# Editing a nanobody against a bacterial carrier domain

The surface covered by this nanobody ran from acidic loops, across the start of a helix, to a hydrophobic patch rich in phenylalanine. It belonged to a carrier domain-containing protein from Gammaproteobacteria. All structures and binding effects described here were computed rather than measured.

Target sequence: MTQLNAILVANKIKEIISERLDLDIPISGINETAGLASEVGVDSIGFIELKFQCEEEFKIQIDEEEFVPEHFFSVHTLSSFIIEKSGALQQ

Starting nanobody: QVQLVETGGGLVQAGGSLRLSCAASGRTISTFDMAWFRQAPGTEREFVALISKRGRTLYADSVKGRFVISRDNDKNMAYLQMNSLKSEDTAIYYCGASDVILLGGVFRPESYQYWGQGTQVTVSS

Structure prediction before any mutation:
């Protein structure tokens, strides 16, 4: 309903990655532009869980054609996608 | 190049158990996601289970609680322990492998780079 704050969205994504994907990485170790697969170490199951956690946290539905590397490359690209998706739903 | 060979299939009565093995050669599986798919006559190849390179597991709803996927990177093997077998489990079981991140492609057979020849599992009533 309200427009999501980019800082809050990015921080929540880092929290999910750090605490809910069974990665041994602190939030402070997650660079917003780092590749989630190549640098942060999110595996294939981790991406599926990240998708579900984002859907729950941000009250959106991520379609199969949206579950792609372009959107899930980094915290930055994912937060941008979530914000745009949330704005589209309000319109 | 990776080559995969499945073993352990056979005929078993309903309620019984089988353990499938997937032997890999050519490269170590330590950097691979390993999966089992199955195909019954007249159907598409369907996802059964995945074990990620980090050892995390994912199961199709139809096998959850009955099947256990595992890996032994030192022996270059993946396994599927199948318990409480039902006639609906009758199929050719295929071992698949991928060293790239699949996102939603985890569930699609065309996303995996390497496949074995399959092993038949037949569950009689």
């Amino acid at each position: 309903m309200t427009q999501l704050n980019a800082i809050l969205v990015a921080n929540k994504i880092k929290e999910i990655i750090s605490e809910r994907l069974d990665l041994d990485i602190p939030i402070s170790g997650i660079n917003e532009t780092a590749g989630l697969a190549s640098e942060v170490g999110v595996d294939s199951i981790g991406f599926i869980e990240l998708k579900f956690q984002c859907e729950e946290e941000f009250k959106i539905q991520i379609d199969e054609e949206e579950f792609v590397p372009e959107h899930f490359f980094s915290v930055h690209t994912l937060s941008s996608f979530i914000i745009e998706k949330s704005g589209a739903l309000q319109q | 190049q990776v080559q995969l060979v499945e073993t352990g299939g056979g005929l078993v009565q309903a309620g019984g158990s089988l353990r499938l093995s997937c032997a890999a050669s050519g490269r170590t599986i330590s950097t691979f996601d390993m999966a089992w798919f199955r195909q019954a006559p007249g159907t598409e190849r369907e996802f059964v289970a995945l074990i990620s390179k980090r050892g995390r597991t994912l199961y199709a709803d139809s096998v959850k609680g009955r099947f256990v996927i595992s890996r032994d990177n030192d022996k270059n093997m993946a396994y599927l322990q199948m318990n409480s077998l039902k006639s609906e489990d009758t199929a050719i079981y295929y071992c698949g492998a991928s060293d790239v991140i699949l996102l939603g492609g985890v569930f699609r057979p065309e996303s995996y780079q390497y496949w074995g020849q399959g092993t038949q599992v037949t569950v009689s009533s």

Numbering is sequential along each chain and follows no antibody scheme. In the starting model, the binder's CDR2 faced target Asp43 and Ile45, its CDR3 lay over target Phe47, Ile48 and their neighbours, and its Asp33 in CDR1 hydrogen-bonded to target Ser44. Each round edited the incumbent, meaning the best design so far.

## Around the target's Ser44 and Ile45

Round 1 tried I101E/L102Y. Binder Ile101 had rested against target Asp43 and Phe47, and the backbone of binder Leu102 had hydrogen-bonded to target Ser44. With this pair engineered in, the target was predicted to find the binder a looser partner, and the incumbent stayed. Glu101 only grazed target Ala37, Tyr102 lay against target Pro69, and binder Phe107 left target Ile48. A carboxylate may have been unwelcome near Asp43, but either edit could have been responsible.

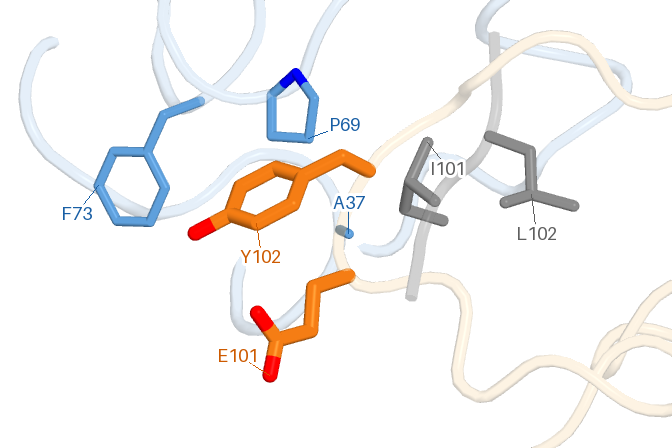
I101E/L102Y near target Ala37, Pro69 and Phe73, with the old binder laid onto the new pose, old side chains gray, new ones orange and target residues blue. Here and below, any dashes link polar atoms that lie close in one sampled model; the text goes by what most predictions agree on, which may be fewer bonds.

Round 2 made T57R/L102H, replacing binder Thr57, which had brushed target Ile45, and Leu102, the backbone partner of target Ser44. When the pair was introduced, what the prediction showed was much looser binding, so it was dropped. No reliable pose emerged, leaving the cause unresolved.

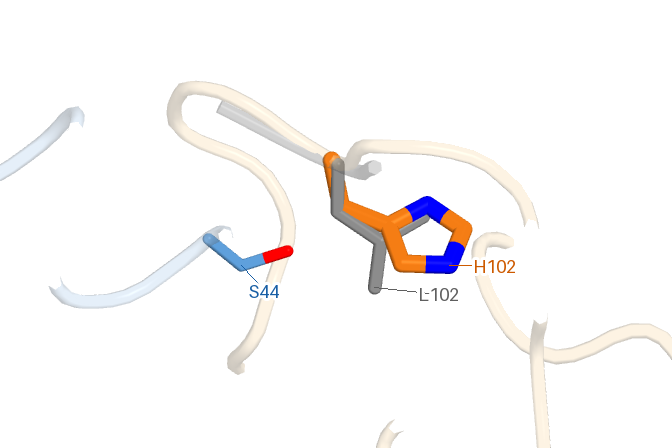
L102H beside target Ser44.

Round 3 tested R56I/T57A. Binder Arg56 had formed a salt bridge with target Asp43, hydrogen-bonded to the backbone of target Leu21 and touched target Asp22 and Ile45, which Thr57 also skimmed. What the pair did, basically, was reduce predicted binding, and it was not kept. The variant could not be placed with confidence. Isoleucine cannot supply arginine's charge or side-chain hydrogen bonds, a plausible cost, although T57A may have contributed.

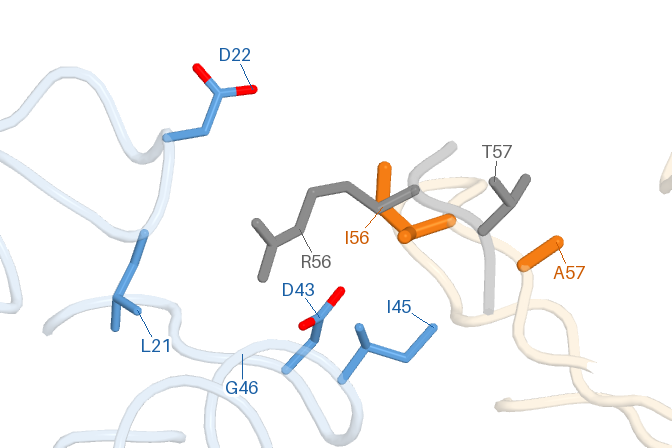
R56I/T57A with target Leu21, Asp22, Asp43, Ile45 and Gly46.

Round 4 changed the binder's backbone partner for target Ser44 on its own, with L102N. Introducing it brought a decline in modelled binding, so leucine stayed. Asn102 only brushed Ser44. Binder Lys53 gained contact with target Asp43 as binder Ile101 lost it, and binder Phe107 left target Ile48. Since the missing hydrogen bond had come from the backbone, leucine's side chain probably helped by positioning the loop.

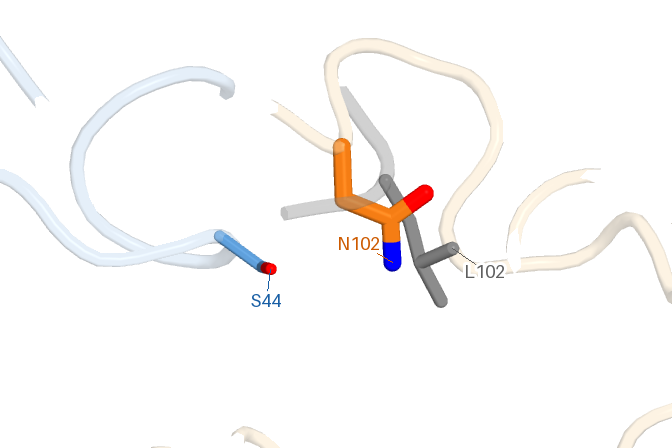
L102N beside target Ser44.

Round 5 combined L58G/F107L, at binder residues that had leaned on target Ile45 and Ile48 respectively. The variant lost a great deal of predicted affinity and was discarded. It gave no trustworthy pose. Both edits removed hydrophobic bulk, which may have uncovered the target helix, but their effects could not be separated.

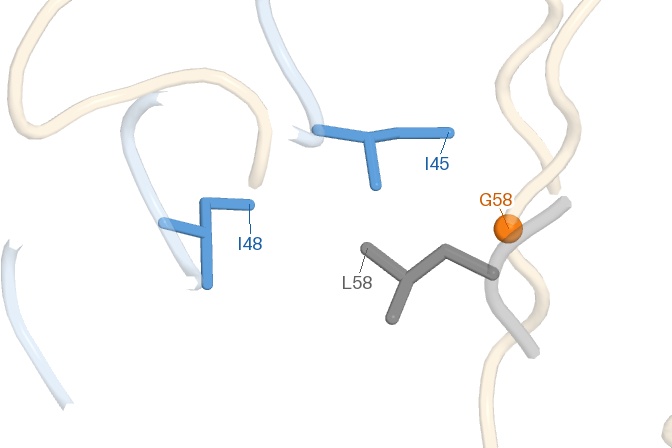
L58G near target Ile45 and Ile48.

## CDR3 and the surface around the target's Phe47

Round 6 tried I101V, shortening the binder side chain that lay against target Asp43 and Phe47. Relative to the incumbent, the edit seemed to leave predicted complex formation about the same, and it was not adopted. Val101 touched target Ala37, Ser44 and Phe47, apparently an even exchange.

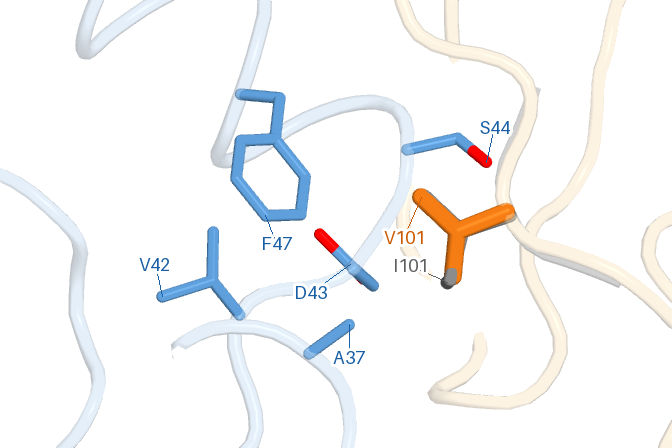
I101V among target Ala37, Val42, Asp43, Ser44 and Phe47.

Round 7 made S98T, at a binder serine with no consistent target contact. With threonine engineered in, the target was predicted to find the binder an essentially unchanged partner, so serine remained. Thr98 made no lasting contact either, which probably explained why its extra methyl group mattered little.

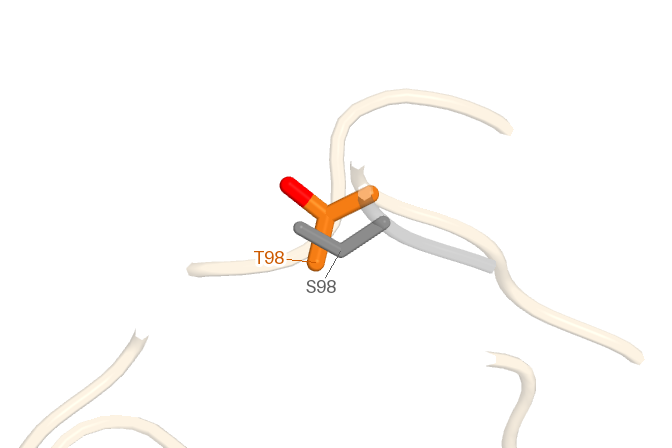
S98T, with no target residue close enough to be drawn.

Round 8 tested L103I. Binder Leu103 had sat against target Phe47, Phe67, Val68, Pro69 and Phe72. When isoleucine was introduced, what the prediction showed was much tighter binding, and this variant became the incumbent. Ile103 touched Phe47, Pro69 and Phe72, so added contacts did not explain the gain. Isoleucine branches closer to the backbone than leucine, which may have steadied the loop or suited the patch's shape.

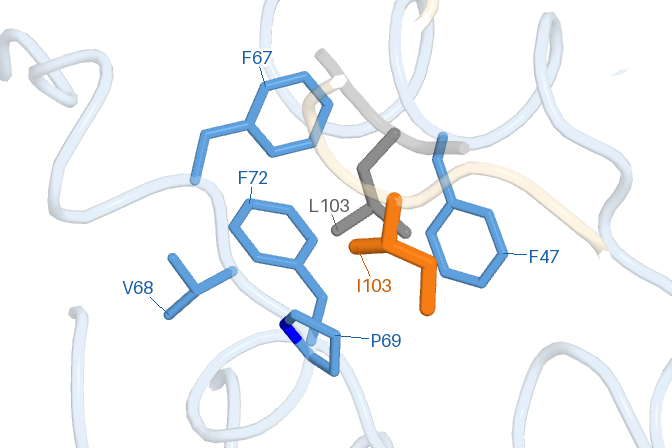
L103I against target Phe47, Phe67, Val68, Pro69 and Phe72.

Round 9 applied I101V to this new incumbent, whose Ile101 touched target Ala37, Asp43 and Phe47. What the edit did here was boost predicted binding, and it was carried forward. Val101 kept the same partners, while binder Arg54 moved its hydrogen bond from the backbone of target Asp22 to that of target Gly41. An edit that was neutral alongside Leu103 had helped alongside Ile103, suggesting that the two binder positions jointly determined how the loop settled.

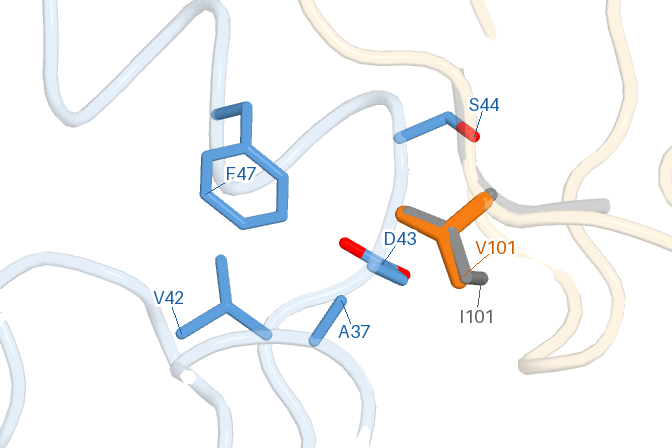
I101V with target Ala37, Val42, Asp43, Ser44 and Phe47.

Round 10 paired T28S/I103P. Binder Thr28 had no stable target contact, whereas Ile103 now reached target Phe47, Phe67, Val68, Pro69 and Phe72. Introducing the pair brought a steep decline in computed binding, and it was rejected. Ser28 stayed uninvolved, Pro103 lost Val68 and Phe72, and binder Val101 lost target Asp43. Proline's compact ring and restricted backbone were the likelier cause, though that edit was not tested alone.

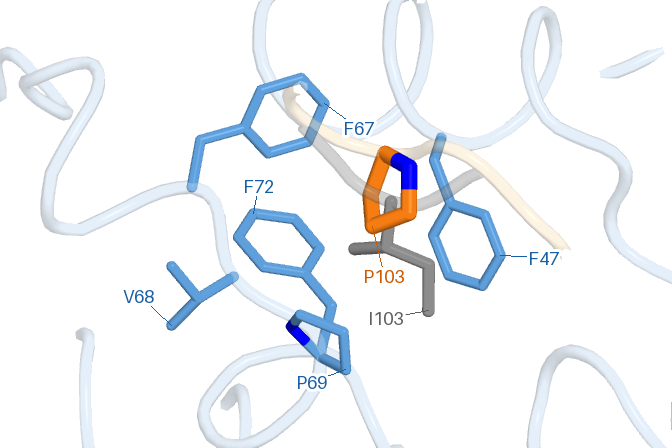
I103P against target Phe47, Phe67, Val68, Pro69 and Phe72.

## CDR2 and the acidic loops

Round 11 tried K53N/R54K. Binder Lys53 had no regular partner, while Arg54 touched target Leu23 and Asp43 and hydrogen-bonded to the backbone of target Gly41. The variant gained predicted affinity and became the incumbent. Asn53 grazed Asp43, and Lys54 rested against Gly41 and Asp43 without that hydrogen bond. Binder Val101 also reached target Ser44. Lysine preserved a positive charge near the aspartate and perhaps fitted more easily, but neither edit could be credited alone.

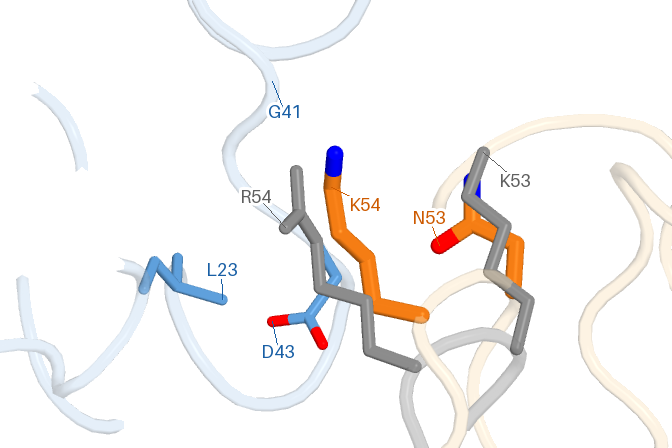
K53N/R54K near target Leu23, Gly41 and Asp43.

Round 12 made R56K/L58A. Binder Arg56 had bonded to target Asp43 and the Leu21 backbone while touching target Leu23 and Ile45, and Leu58 had also covered Ile45. Relative to the incumbent, the pair seemed to disfavor complex formation in the model, and it was dropped. Lys56 retained the Leu21 hydrogen bond and Ile45 contact but lost the salt bridge and Leu23. Ala58 scarcely reached Ile45. Positive charge alone had not preserved the bridge, and either that loss or the thinner hydrophobic cover could have mattered.

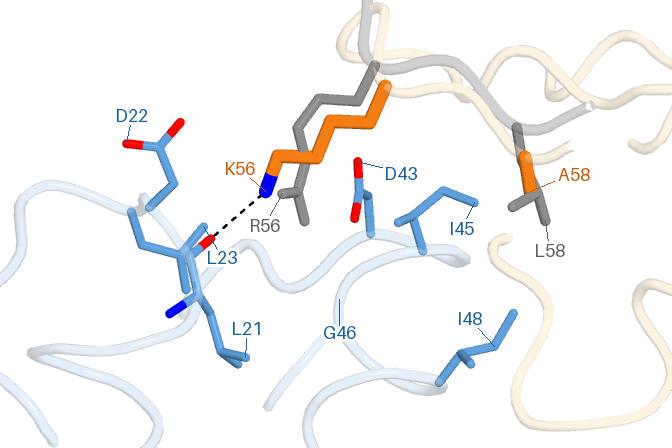
R56K/L58A with target Leu21, Asp22, Leu23, Asp43, Ile45, Gly46 and Ile48.

## The hydrophobic patch and its rim

Round 13 tested I103L, exchanging the binder isoleucine that spanned target Phe47, Phe67, Val68, Pro69 and Phe72. With leucine engineered back in, the target was predicted to find the binder a far looser partner, so isoleucine stayed. Leu103 touched the same residues, and binder Phe107 even regained target Ile48. The contacts did not explain the loss, which again suggested a role for side-chain shape.

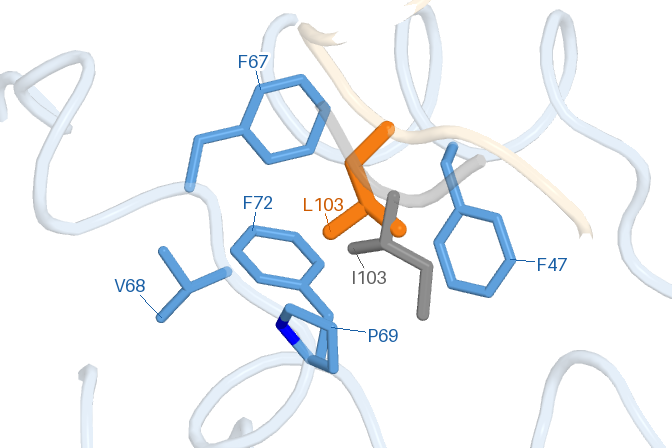
I103L against target Phe47, Phe67, Val68, Pro69 and Phe72.

Round 14 tried I103Y, placing an aromatic ring where the binder's isoleucine had met that same patch. When it was introduced, what the prediction showed was much looser binding, and the incumbent stood. Tyr103 kept the patch contacts except target Val68, and binder Val101 lost target Asp43. The larger, hydroxyl-bearing ring may have displaced the loop, however suitable it looked for an aromatic surface.

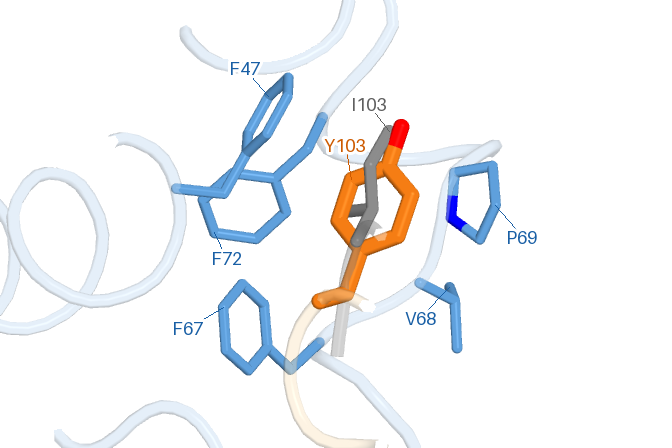
I103Y against target Phe47, Phe67, Val68, Pro69 and Phe72.

Round 15 made G104R, at a binder glycine that had lightly touched target Phe67. What the edit did was reduce expected binding, so glycine was retained. Arg104 lay against target Glu64 and Phe67 and hydrogen-bonded to the Glu64 backbone. Those added contacts did not account for the decline; perhaps the loop needed glycine's backbone freedom.

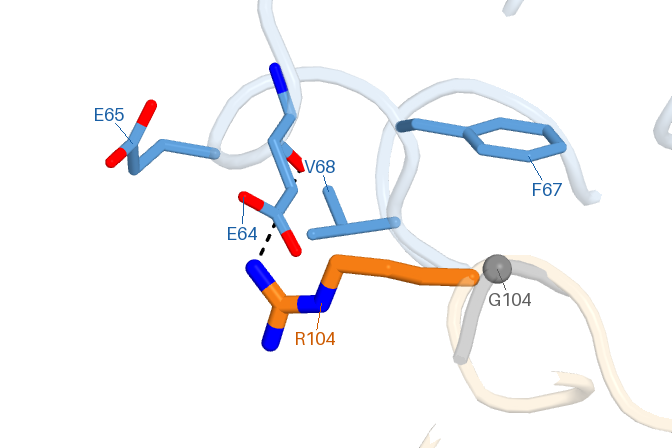
G104R near target Glu64, Glu65, Phe67 and Val68.

Round 16 combined S52R/V106Y. Binder Ser52 had touched and hydrogen-bonded to target Asp43, and Val106 had rested on target Ile48. Introducing the pair brought a large decline in predicted binding, and it was set aside. No dependable pose was found. Both replacements were much bulkier, so crowding at either site was a possible cause.

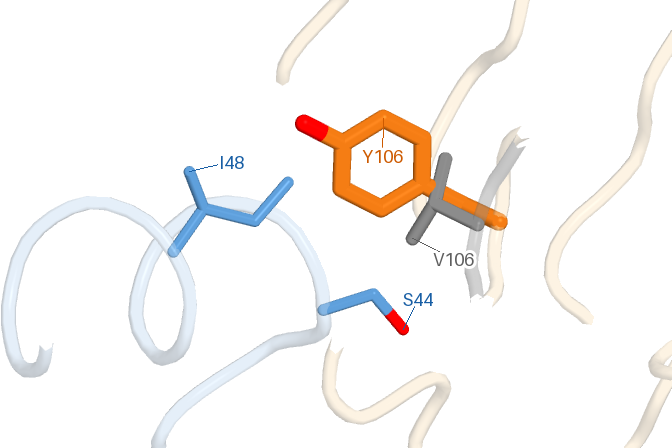
V106Y near target Ser44 and Ile48, with the variant laid onto the earlier design's pose.

## The whole interface

The best design was the incumbent from round 11, carrying K53N/R54K/I101V/L103I. It was predicted to bind far better than the starting nanobody, and its interface was modelled with confidence.

Final nanobody: QVQLVETGGGLVQAGGSLRLSCAASGRTISTFDMAWFRQAPGTEREFVALISNKGRTLYADSVKGRFVISRDNDKNMAYLQMNSLKSEDTAIYYCGASDVVLIGGVFRPESYQYWGQGTQVTVSS

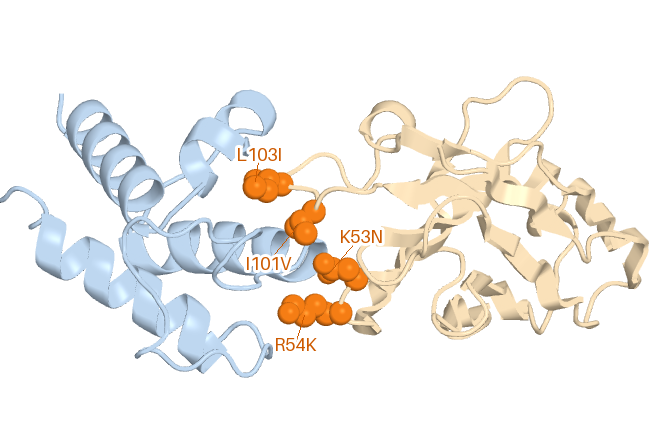
The whole final complex, with the target pale blue, the binder pale orange and side chains that differ from the start as orange spheres.

On the target's hydrophobic patch, the predictions favored isoleucine at binder position 103, well ahead of leucine or tyrosine. With it in place, they preferred valine at 101, against target Phe47. The best model also kept binder Leu50 and Leu58 on target Ile45, binder Val106 on target Ile48, and hydrogen bonds to target Ser44 from binder Asp33 and the Leu102 backbone.

Around target Asp43, the favored binder arrangement was polar and positive: a small hydrogen-bonding Ser52, the Asn53 and Lys54 pair, and a salt-bridging Arg56.

The predictions argued directly against asparagine at binder position 102 and arginine in place of Gly104. Less certainly, because these edits came in pairs, they disfavored an acid at 101, aromatic rings at 102, proline at 103, replacing Arg56, trimming Leu58 and adding bulk at 52 or 106. Overall, they favored compact, branched hydrophobic side chains around the target's Phe47 and well-placed positive charge beside its Asp43.